The target is a DUF1876 domain-containing protein from Streptomycetaceae, and the sequence used may represent just one domain of it.

Target sequence: MPRTGEWSVRLYLFEEDRTTKARMVLDTGTASLTGHGSAQCRPEDVDVPEIGDELAGSRAMSDLAAQLMKTAYDDLDGVRASAHGRRRESDRPLGHPVT

The site spans a set of strands, bearing both charged and aromatic side chains, and a neighbouring helical surface. The binder was an antibody Fv, with its heavy and light chains each numbered sequentially rather than by an antibody convention.

Starting sequences: VH: EVQLVESGGGLVQPGGSLRLSCAASGFTSSFYTMHWVRQAPGKGLEWVASIYAYLGDTYYADSVKGRFTISADTSKNTAYLQMNSLRAEDTAVYYCAREESSPFIIYWGQGTLVTVSS VL: DIQMTQSPSSLSASVGDRVTITCRASQSVVEFLAWYQQKPGKAPKLLIYSADNLQSGVPSRFSGSRSGTDFTLTISSLQPEDFATYYCQQNLMFRLTFGQGTKVEIK

In silico complex, binder last:
């Protein structure tokens, strides 16, 4: 049967002095990750807050994605290390190599 | 076991300079923010500066902006605080502190004393 | 910057008392508020994160709560080892601010 999971994501935006800062928080139930983003309107440009929000938010999403990917690969390495350790303690067929 | 160790504190005259170091060991995440937080004798905690090591973004308290520079050398797992144009009110114990995936400081060093006096 | 107004500045209480410390933010920090304990000569220690979550290894007599911009740290039954100074701290937008601190003395 298919399983449905749900994670909560909340994006916080703060606009001050032609700068938008963003913080994106992901809660997976087992981890909490925070993405960081910012955007600054150049002095010569028209300040359109929605553009700053979009840029800072996009950058926070990209930062969070990098952290989530790293978390996934770290978890995968941990599973591989545990499987390799059990292979050492028993005569099992060769499994995946462990670095 | 994780550890943060500050160094570089000492006695300096007003107008002088010091460079503080924060050596980190035992940490595995590349996504972290290092903070410098100071505490004047008998006083409360005051945030000084931060660097988000992954992206290199820096942030400064208004009281030190233009005089202090925070940096990180991720290959050495070390953060720095360059303090120029020191004033008597900069006298404090300086802690380095580390924030990882959640936006809260969990790890603190032991502190290093900076005394600015004639 | 967001100002954190902490009260009281000091208090005395007996072992077993319920102690309440408050912190008011000058504007919304949502749940980006932490409580720290600092004993003399030592670095601060995280007690409560995200306003009401107990940090691992911290005794369950500590709790946090939020009502709008008002935050409360409660020690349900004060112990001798709880003699310390307590700080609230916000980190909504990458510029940290601390409350002035509350010194808790055991009678």
């Amino acid at each position: 049967m298919p399983r449905t999971g749900e994670w909560s994501v909340r994006l916080y935006l703060f606009e001050e002095d032609r700068t938008t800062k963003a913080r994106m928080v992901l809660d997976t139930g087992t981890a909490s990750l925070t993405g960081h983003g910012s955007a600054q309107c150049r002095p010569e440009d028209v300040d359109v807050p929605e553009i700053g929000d979009e840029l800072a938010g996009s950058r926070a999403m990209s930062d969070l994605a990098a952290q989530l990917m790293k978390t996934a690969y770290d978890d995968l390495d941990g599973v591989r290390a545990s499987a390799h350790g059990r292979r050492r303690e028993s005569d099992r067929p060769l499994g995946h190599p462990v670095t | 076991e994780v550890q943060l160790v500050e160094s570089g504190g000492g006695l300096v005259q007003p107008g002088g300079s010091l460079r503080l170091s924060c050596a980190a060991s035992g940490f595995t995440s590349s996504f972290y923010t290092m903070h410098w937080v100071r505490q004047a004798p008998g006083k409360g905690l005051e945030w000084v500066a931060s660097i988000y090591a992954y992206l290199g973004d820096t942030y400064y308290a208004d009281s030190v902006k233009g005089r202090f520079t925070i940096s990180a050398d991720t290959s050495k797992n070390t953060a720095y605080l360059q303090m120029n144009s020191l004033r008597a009110e900069d006298t404090a114990v300086y802690y380095c502190a580390r924030e990882e995936s959640s936006p809260f400081i969990i790890y603190w060093g032991q502190g290093t004393l900076v005394t600015v006096s004639s | 910057d967001i100002q954190m107004t902490q009260s009281p500045s000091s208090l005395s209480a007996s072992v077993g008392d319920r102690v309440t410390i408050t912190c008011r933010a000058s504007q919304s920090v949502v749940e980006f508020l932490a409580w720290y304990q600092q004993k003399p000569g030592k670095a601060p220690k995280l007690l409560i994160y995200s306003a009401d979550n107990l940090q691992s290894g911290v005794p369950s007599r500590f709790s946090g709560s939020r009502s709008g911009t008002d935050f409360t740290l409660t020690i349900s039954s004060l112990q001798p080892e709880d003699f310390a100074t307590y700080y609230c701290q916000q980190n909504l937008m990458f510029r940290l601010t601390f409350g002035q601190g509350t010194k808790v003395e055991i009678k």

All structures and binding effects described here came from computation, not experiment. Each design was compared with the parent sequence, meaning the best one found up to that point.

## Design 1

Heavy Phe31Trp + heavy Tyr54Arg + light Met93Tyr was predicted to improve binding. Like the phenylalanine before it, heavy Trp31 lay against target Ala66, Gln67 and Lys70, but it also hydrogen-bonded to target Asp63. Heavy Arg54 traded packing on target Ala66 for a salt bridge to that same aspartate, while light Tyr93 kept the contact with target Phe14.

The pose shifted and some hydrogen bonds elsewhere were lost. Better pairing with the aspartate may have outweighed this, although no change was tested alone. All three were carried forward.

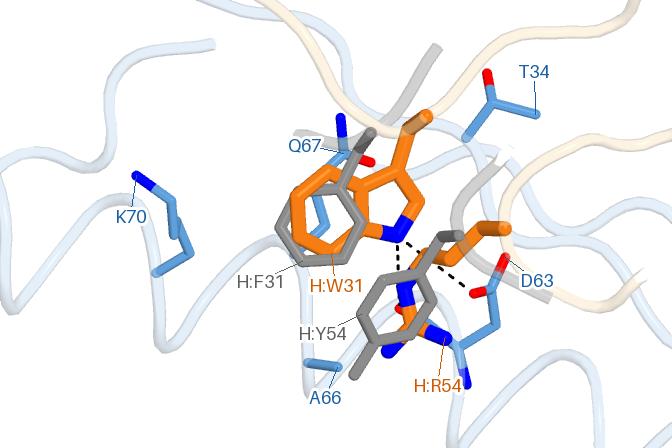
Heavy Phe31Trp + Tyr54Arg near target Asp63, Ala66, Gln67 and Lys70, with old side chains gray, new ones orange and target residues blue. The close-ups each come from a single predicted structure, whose polar contacts are dashed; only those that persist from model to model count as bonds in the text.

## Design 2

Computed binding went down with heavy Trp31Tyr + Arg54Tyr. Heavy Tyr31 still rested on target Gln67 and Lys70, but the hydrogen bonds and salt bridge from these positions to target Asp63 disappeared. Aromatic packing apparently could not replace them, and the parent sequence was kept.

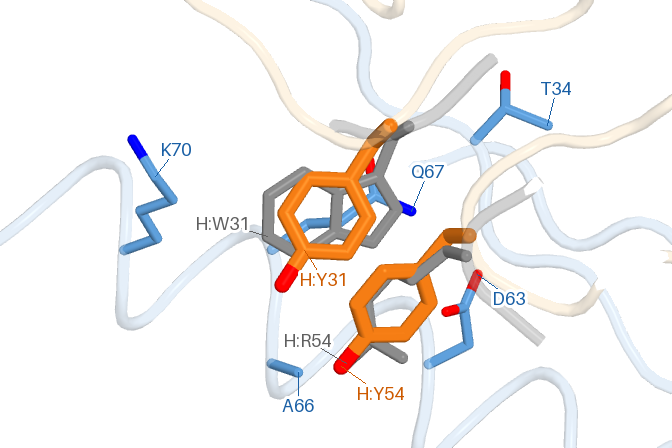
Heavy Trp31Tyr + Arg54Tyr beside target Asp63, Gln67 and Lys70.

## Design 3

Heavy Tyr52Gln + heavy Ser102Thr + heavy Phe104Gln + light Leu92Glu underperformed in silico and was discarded. Heavy Tyr52 had packed on target His36 and hydrogen-bonded to Asp63, heavy Phe104 had covered target Val25 and Thr34, and light Leu92 had met target Tyr12. Their polar replacements only grazed the surface, probably costing more than a new hydrogen bond from heavy Thr102 to target Gln67 returned.

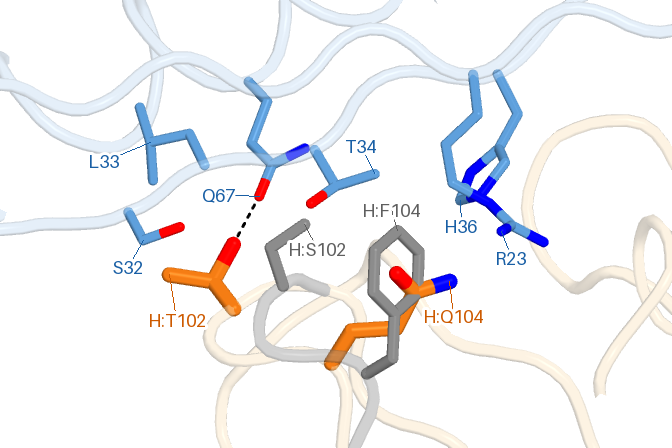
Heavy Ser102Thr + Phe104Gln near target Thr34 and Gln67, with the old binder overlaid on the new pose.

## Design 4

Heavy Ser29Ala + light Phe94Leu was predicted to be harmless, with no clear gain. Light residue 94 moved from target Lys21 to His36, and the pose shifted. Heavy Trp31 lost its hydrogen bonds to target Asp63 while the heavy chain gained others to target Gln67 and Thr34, perhaps an even exchange. Neither change was kept.

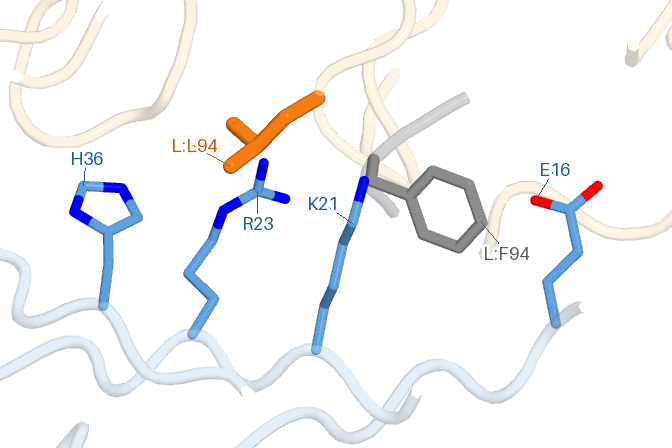
Light Phe94Leu near target Lys21 and His36.

## Design 5

With heavy Trp31Thr + heavy Tyr52Leu + heavy Ser102His + light Phe32Glu, computed binding went down sharply. Both heavy-chain rings that had hydrogen-bonded to target Asp63 were removed, a plausible cause. The complex could not be modelled reliably, so its new contacts were unknown. The parent sequence stood.

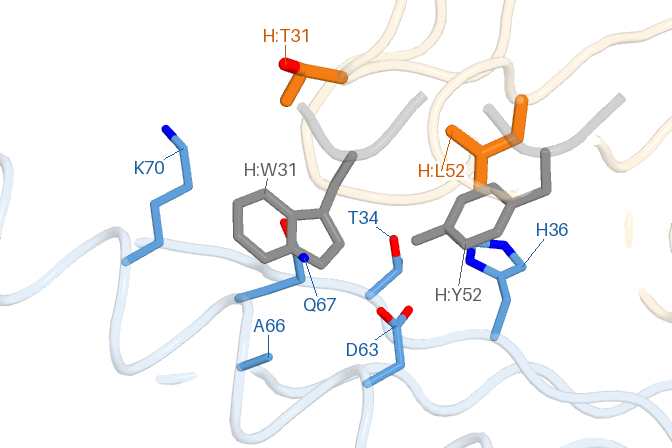
Heavy Trp31Thr + Tyr52Leu with target His36, Asp63 and Gln67.

## Design 6

Heavy Trp31Phe + Tyr52Phe was predicted to impair binding and was dropped. Both phenylalanines retained packing, on the target helix and His36 respectively, but neither hydrogen-bonded to target Asp63. Phenylalanine lacks the indole NH of tryptophan and the hydroxyl of tyrosine, suggesting that at least one of these donors mattered.

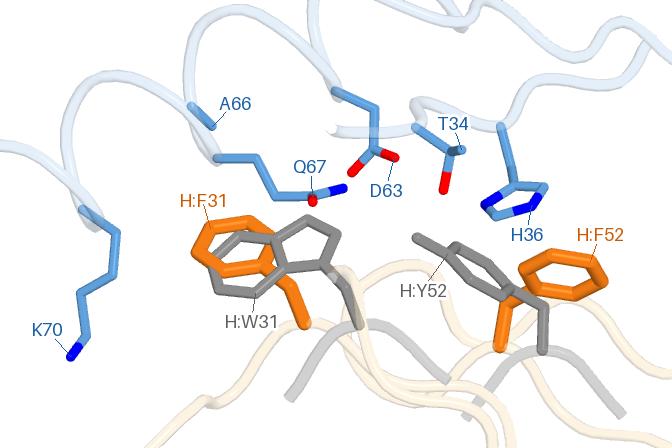
Heavy Trp31Phe + Tyr52Phe beside target His36, Asp63 and Ala66.

## Design 7

Computed binding went up with heavy Ser101Gly + light Arg95Lys. Heavy Ser101 had only brushed target Ser32, whereas the glycine backbone hydrogen-bonded to target Thr34, and heavy Pro103 settled onto target Arg23 and Val25. Glycine's flexibility may have let the loop fit the strand more closely. Light Lys95 did not retain the arginine's salt bridge to target Glu16 in this model, leaving its role unclear. Both changes entered the parent sequence.

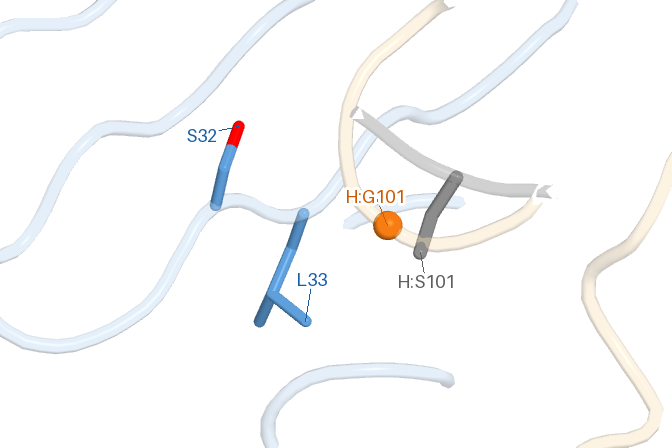
Heavy Ser101Gly near target Ser32 and Leu33.

## Design 8

Heavy Leu55Tyr + heavy Pro103Met + light Leu92Ile + light Phe94Tyr was predicted to be harmful. Heavy Tyr55 gained a hydrogen bond to target Asp63, but backbone bonds were lost from light residue 92 to target Arg23 and from heavy Gly101 to target Thr34. Light Tyr94 also covered less of the strands than phenylalanine had. These losses seemingly dominated, and the design was set aside.

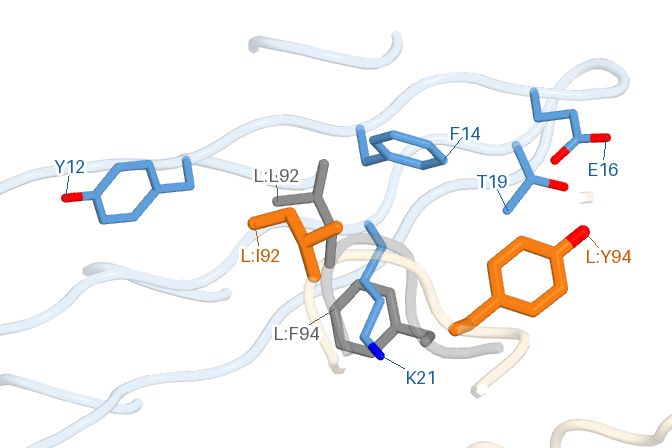
Light Phe94Tyr + Leu92Ile near target Tyr12, Phe14 and Lys21, with the old binder overlaid on the new pose.

## Design 9

Heavy Tyr52Phe + light Phe94Tyr underperformed by a wide margin in silico and was rejected. Heavy Phe52 stayed on target His36 but lost the hydrogen bond to Asp63. Light Tyr94 exchanged part of its packing for hydrogen bonds to target Ala22 and His36. Either change could have been responsible, since a new hydrogen bond does not always repay the cost of stripping water from a hydroxyl.

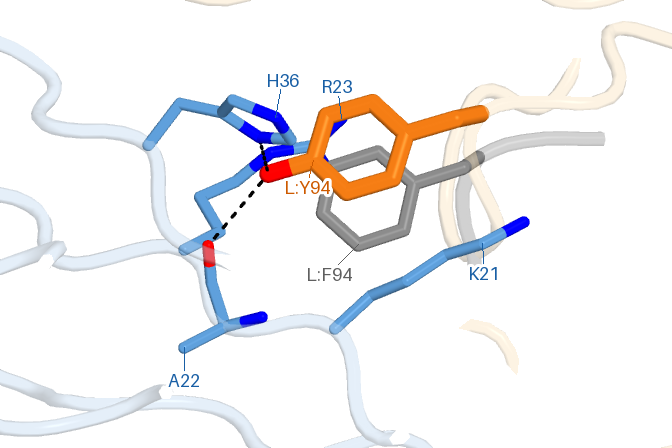
Light Phe94Tyr among target Lys21, Ala22, Arg23 and His36.

## Design 10

Heavy Tyr59Gly + heavy Pro103Leu + light Val30Asp + light Asn91Gly outperformed the parent sequence in silico and replaced it. Light Val30 had scarcely reached target Arg10 and Tyr12, whereas aspartate formed a salt bridge with the first and a hydrogen bond with the second. Heavy Leu103 lay against target Arg23 and Thr34, and light Gly91 preserved a backbone bond to Arg23. Heavy Gly59 gave up packing on target Lys21, which now bonded to the backbone of heavy Thr58. The added charge pair offers a reasonable explanation, though its contribution was not isolated.

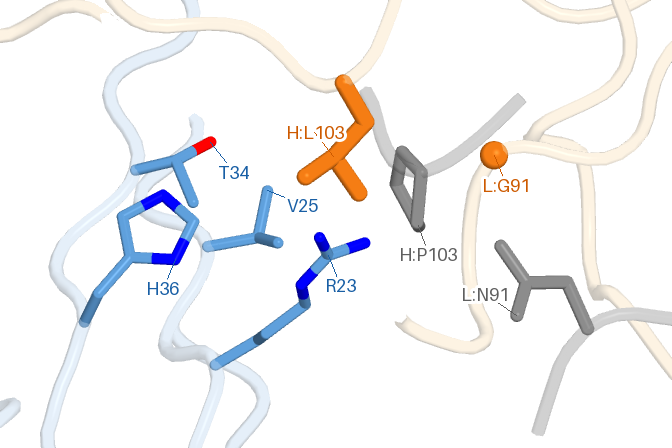
Heavy Pro103Leu + light Asn91Gly near target Arg23, Val25 and Thr34.

## Design 11

Heavy Tyr52Ser + Glu100Ser was predicted to impair binding severely and was not kept. Heavy Ser52 reached neither target His36 nor Asp63, and heavy Trp31 also lost its bonds to the aspartate. Heavy residue 100 had no stable target contact before or after, making the missing tyrosine the likelier cause.

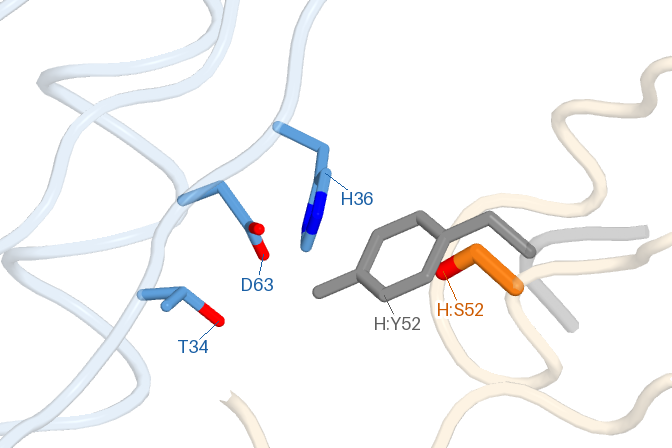
Heavy Tyr52Ser with target Thr34, His36 and Asp63.

## Design 12

Computed binding stayed about level with heavy Ser29Asn + Ile106Ala. Neither position consistently touched the target in either form, which probably explains the tolerance. The parent sequence was retained.

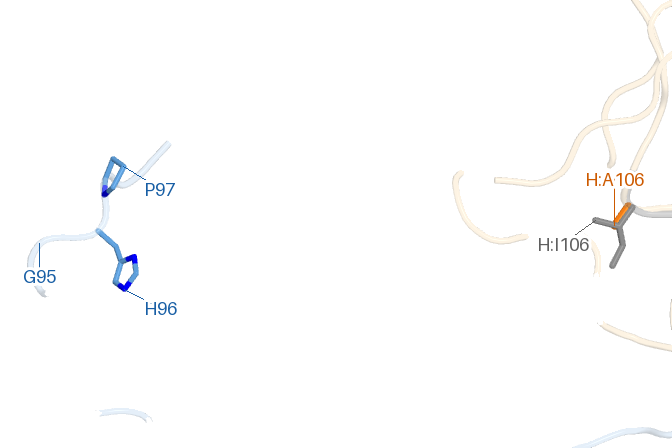
Heavy Ile106Ala with target Gly95, His96 and Pro97.

## Design 13

Heavy Tyr52Leu + light Tyr49Leu + light Leu92Glu + light Tyr93Leu was predicted to be very harmful and was discarded. Besides heavy Tyr52, it removed light Leu92 and Tyr93, which together had covered target Tyr12 and Phe14 and hydrogen-bonded to Glu16. No dependable pose emerged, so the loss could not be traced to particular contacts.

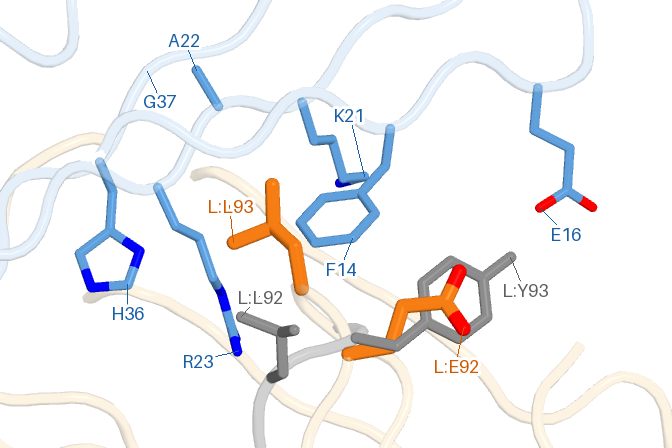
Light Tyr93Leu + Leu92Glu near target Phe14, Glu16 and Arg23, with the variant overlaid on the earlier pose.

## Design 14

Computed binding went down steeply with heavy Tyr52Ser + light Gly91Trp. The serine again left target His36 and Asp63 untouched, while light Trp91 lost the backbone bond to target Arg23. The pose shifted, possibly to accommodate the bulky indole. Neither change was adopted.

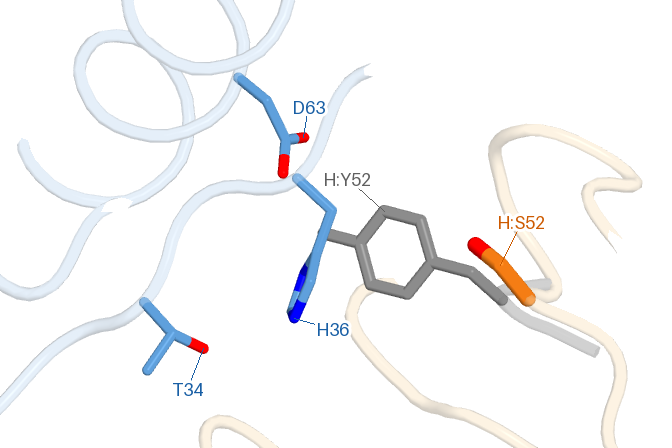
Heavy Tyr52Ser shown with target His36 and Asp63.

## Design 15

Heavy Ser102Asn + Ile106Ala was predicted to be neutral. Like the serine, heavy Asn102 only skimmed target Thr34, and heavy residue 106 remained out of steady contact. Heavy Gly101 regained a hydrogen bond to that threonine without evident benefit, and the parent sequence stood.

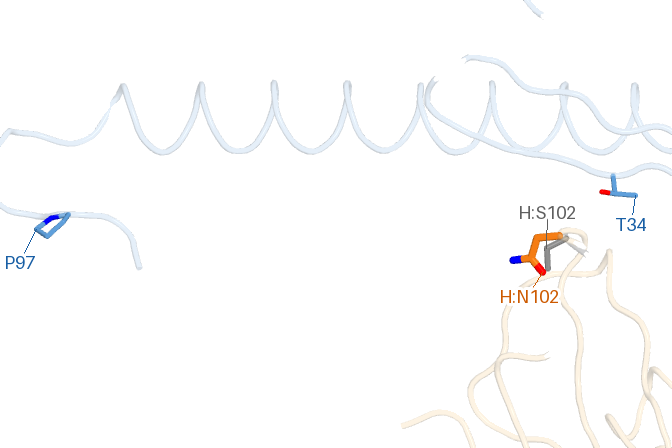
Heavy Ser102Asn with target Thr34 and Pro97.

## Design 16

Heavy Tyr52Thr + heavy Ser102Phe + light Leu92Met greatly underperformed in silico and was dropped. Heavy Thr52 touched target His36 but not Asp63, and light Met92 kept target Tyr12 while losing Phe14 and the backbone bond to Arg23. New contacts, including heavy Phe102 against target Ser32, apparently could not compensate.

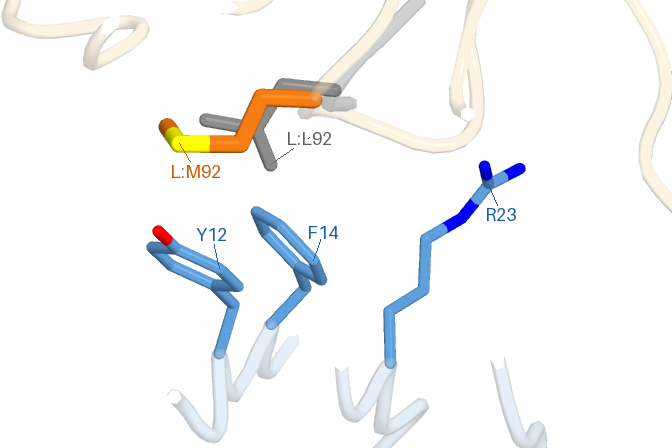
Light Leu92Met near target Tyr12, Phe14 and Arg23.

## Design 17

Heavy Tyr52Ser + heavy Ile106Thr + light Phe32Trp was predicted to impair binding strongly. Light Trp32 gained a hydrogen bond to target Tyr12 but stopped packing on Arg10, and heavy Thr106 made no lasting contact. The interactions of heavy Tyr52 vanished once more, a likely cause, as did a salt bridge from heavy Asp57 to target Lys21. The changes were not kept.

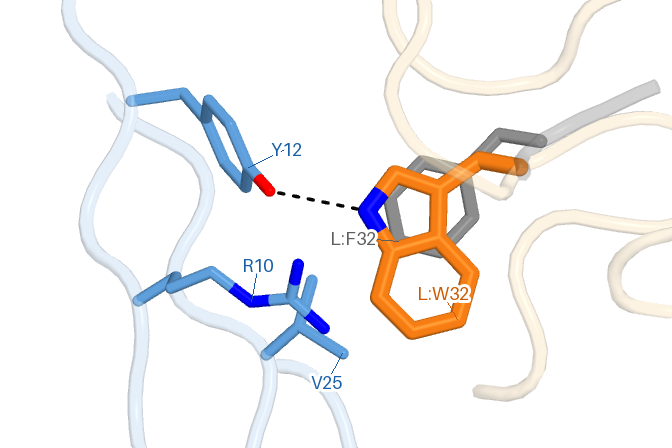
Light Phe32Trp beside target Arg10, Tyr12 and Val25.

## What the predictions favored

Design 10 was the best overall, combining its own changes with those of designs 1 and 7. It far outperformed the starting antibody in silico, and its interface was modelled with confidence.

Final sequences: VH: EVQLVESGGGLVQPGGSLRLSCAASGFTSSWYTMHWVRQAPGKGLEWVASIYARLGDTGYADSVKGRFTISADTSKNTAYLQMNSLRAEDTAVYYCAREEGSLFIIYWGQGTLVTVSS VL: DIQMTQSPSSLSASVGDRVTITCRASQSVDEFLAWYQQKPGKAPKLLIYSADNLQSGVPSRFSGSRSGTDFTLTISSLQPEDFATYYCQQGLYFKLTFGQGTKVEIK

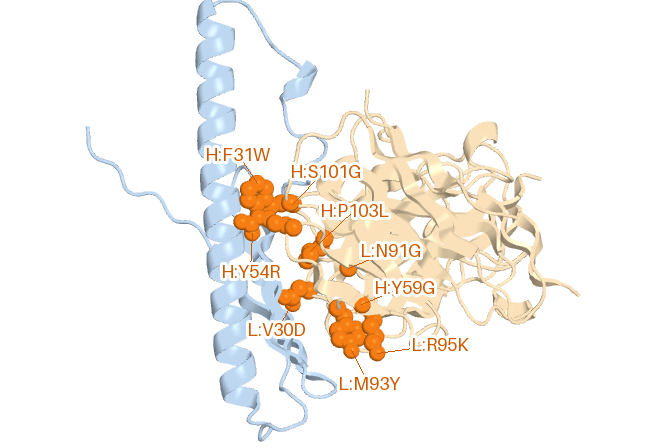
The final complex, with the target pale blue, the binder pale orange and side chains that differ from the start as orange spheres.

On the target helix, the predictions favored surrounding Asp63 with hydrogen-bond donors and positive charge: tryptophan at heavy 31, tyrosine at heavy 52 and arginine at heavy 54. Every design that replaced heavy Tyr52 underperformed, although each also carried other changes.

On the strands, they favored hydrophobic or aromatic side chains at light 32, 92, 93 and 94, covering target Tyr12, Phe14, Lys21 and Val25. Complementary charges bordered this patch in the final model, with light Asp30 and Glu31 at target Arg10, light Lys95 now reaching target Glu16, heavy Lys65 at target Asp17 and heavy Asp57 at target Lys21. Near target Arg23 and Thr34, the preferred combination included heavy Gly101, heavy Leu103 and backbone hydrogen bonds from light 91 and 92.

Heavy 29 and 106 tolerated some variation without gain. The predictions argued against combinations that removed the donors around target Asp63, put glutamate at light 92 or tyrosine at light 94, or broke the backbone bonds to target Arg23.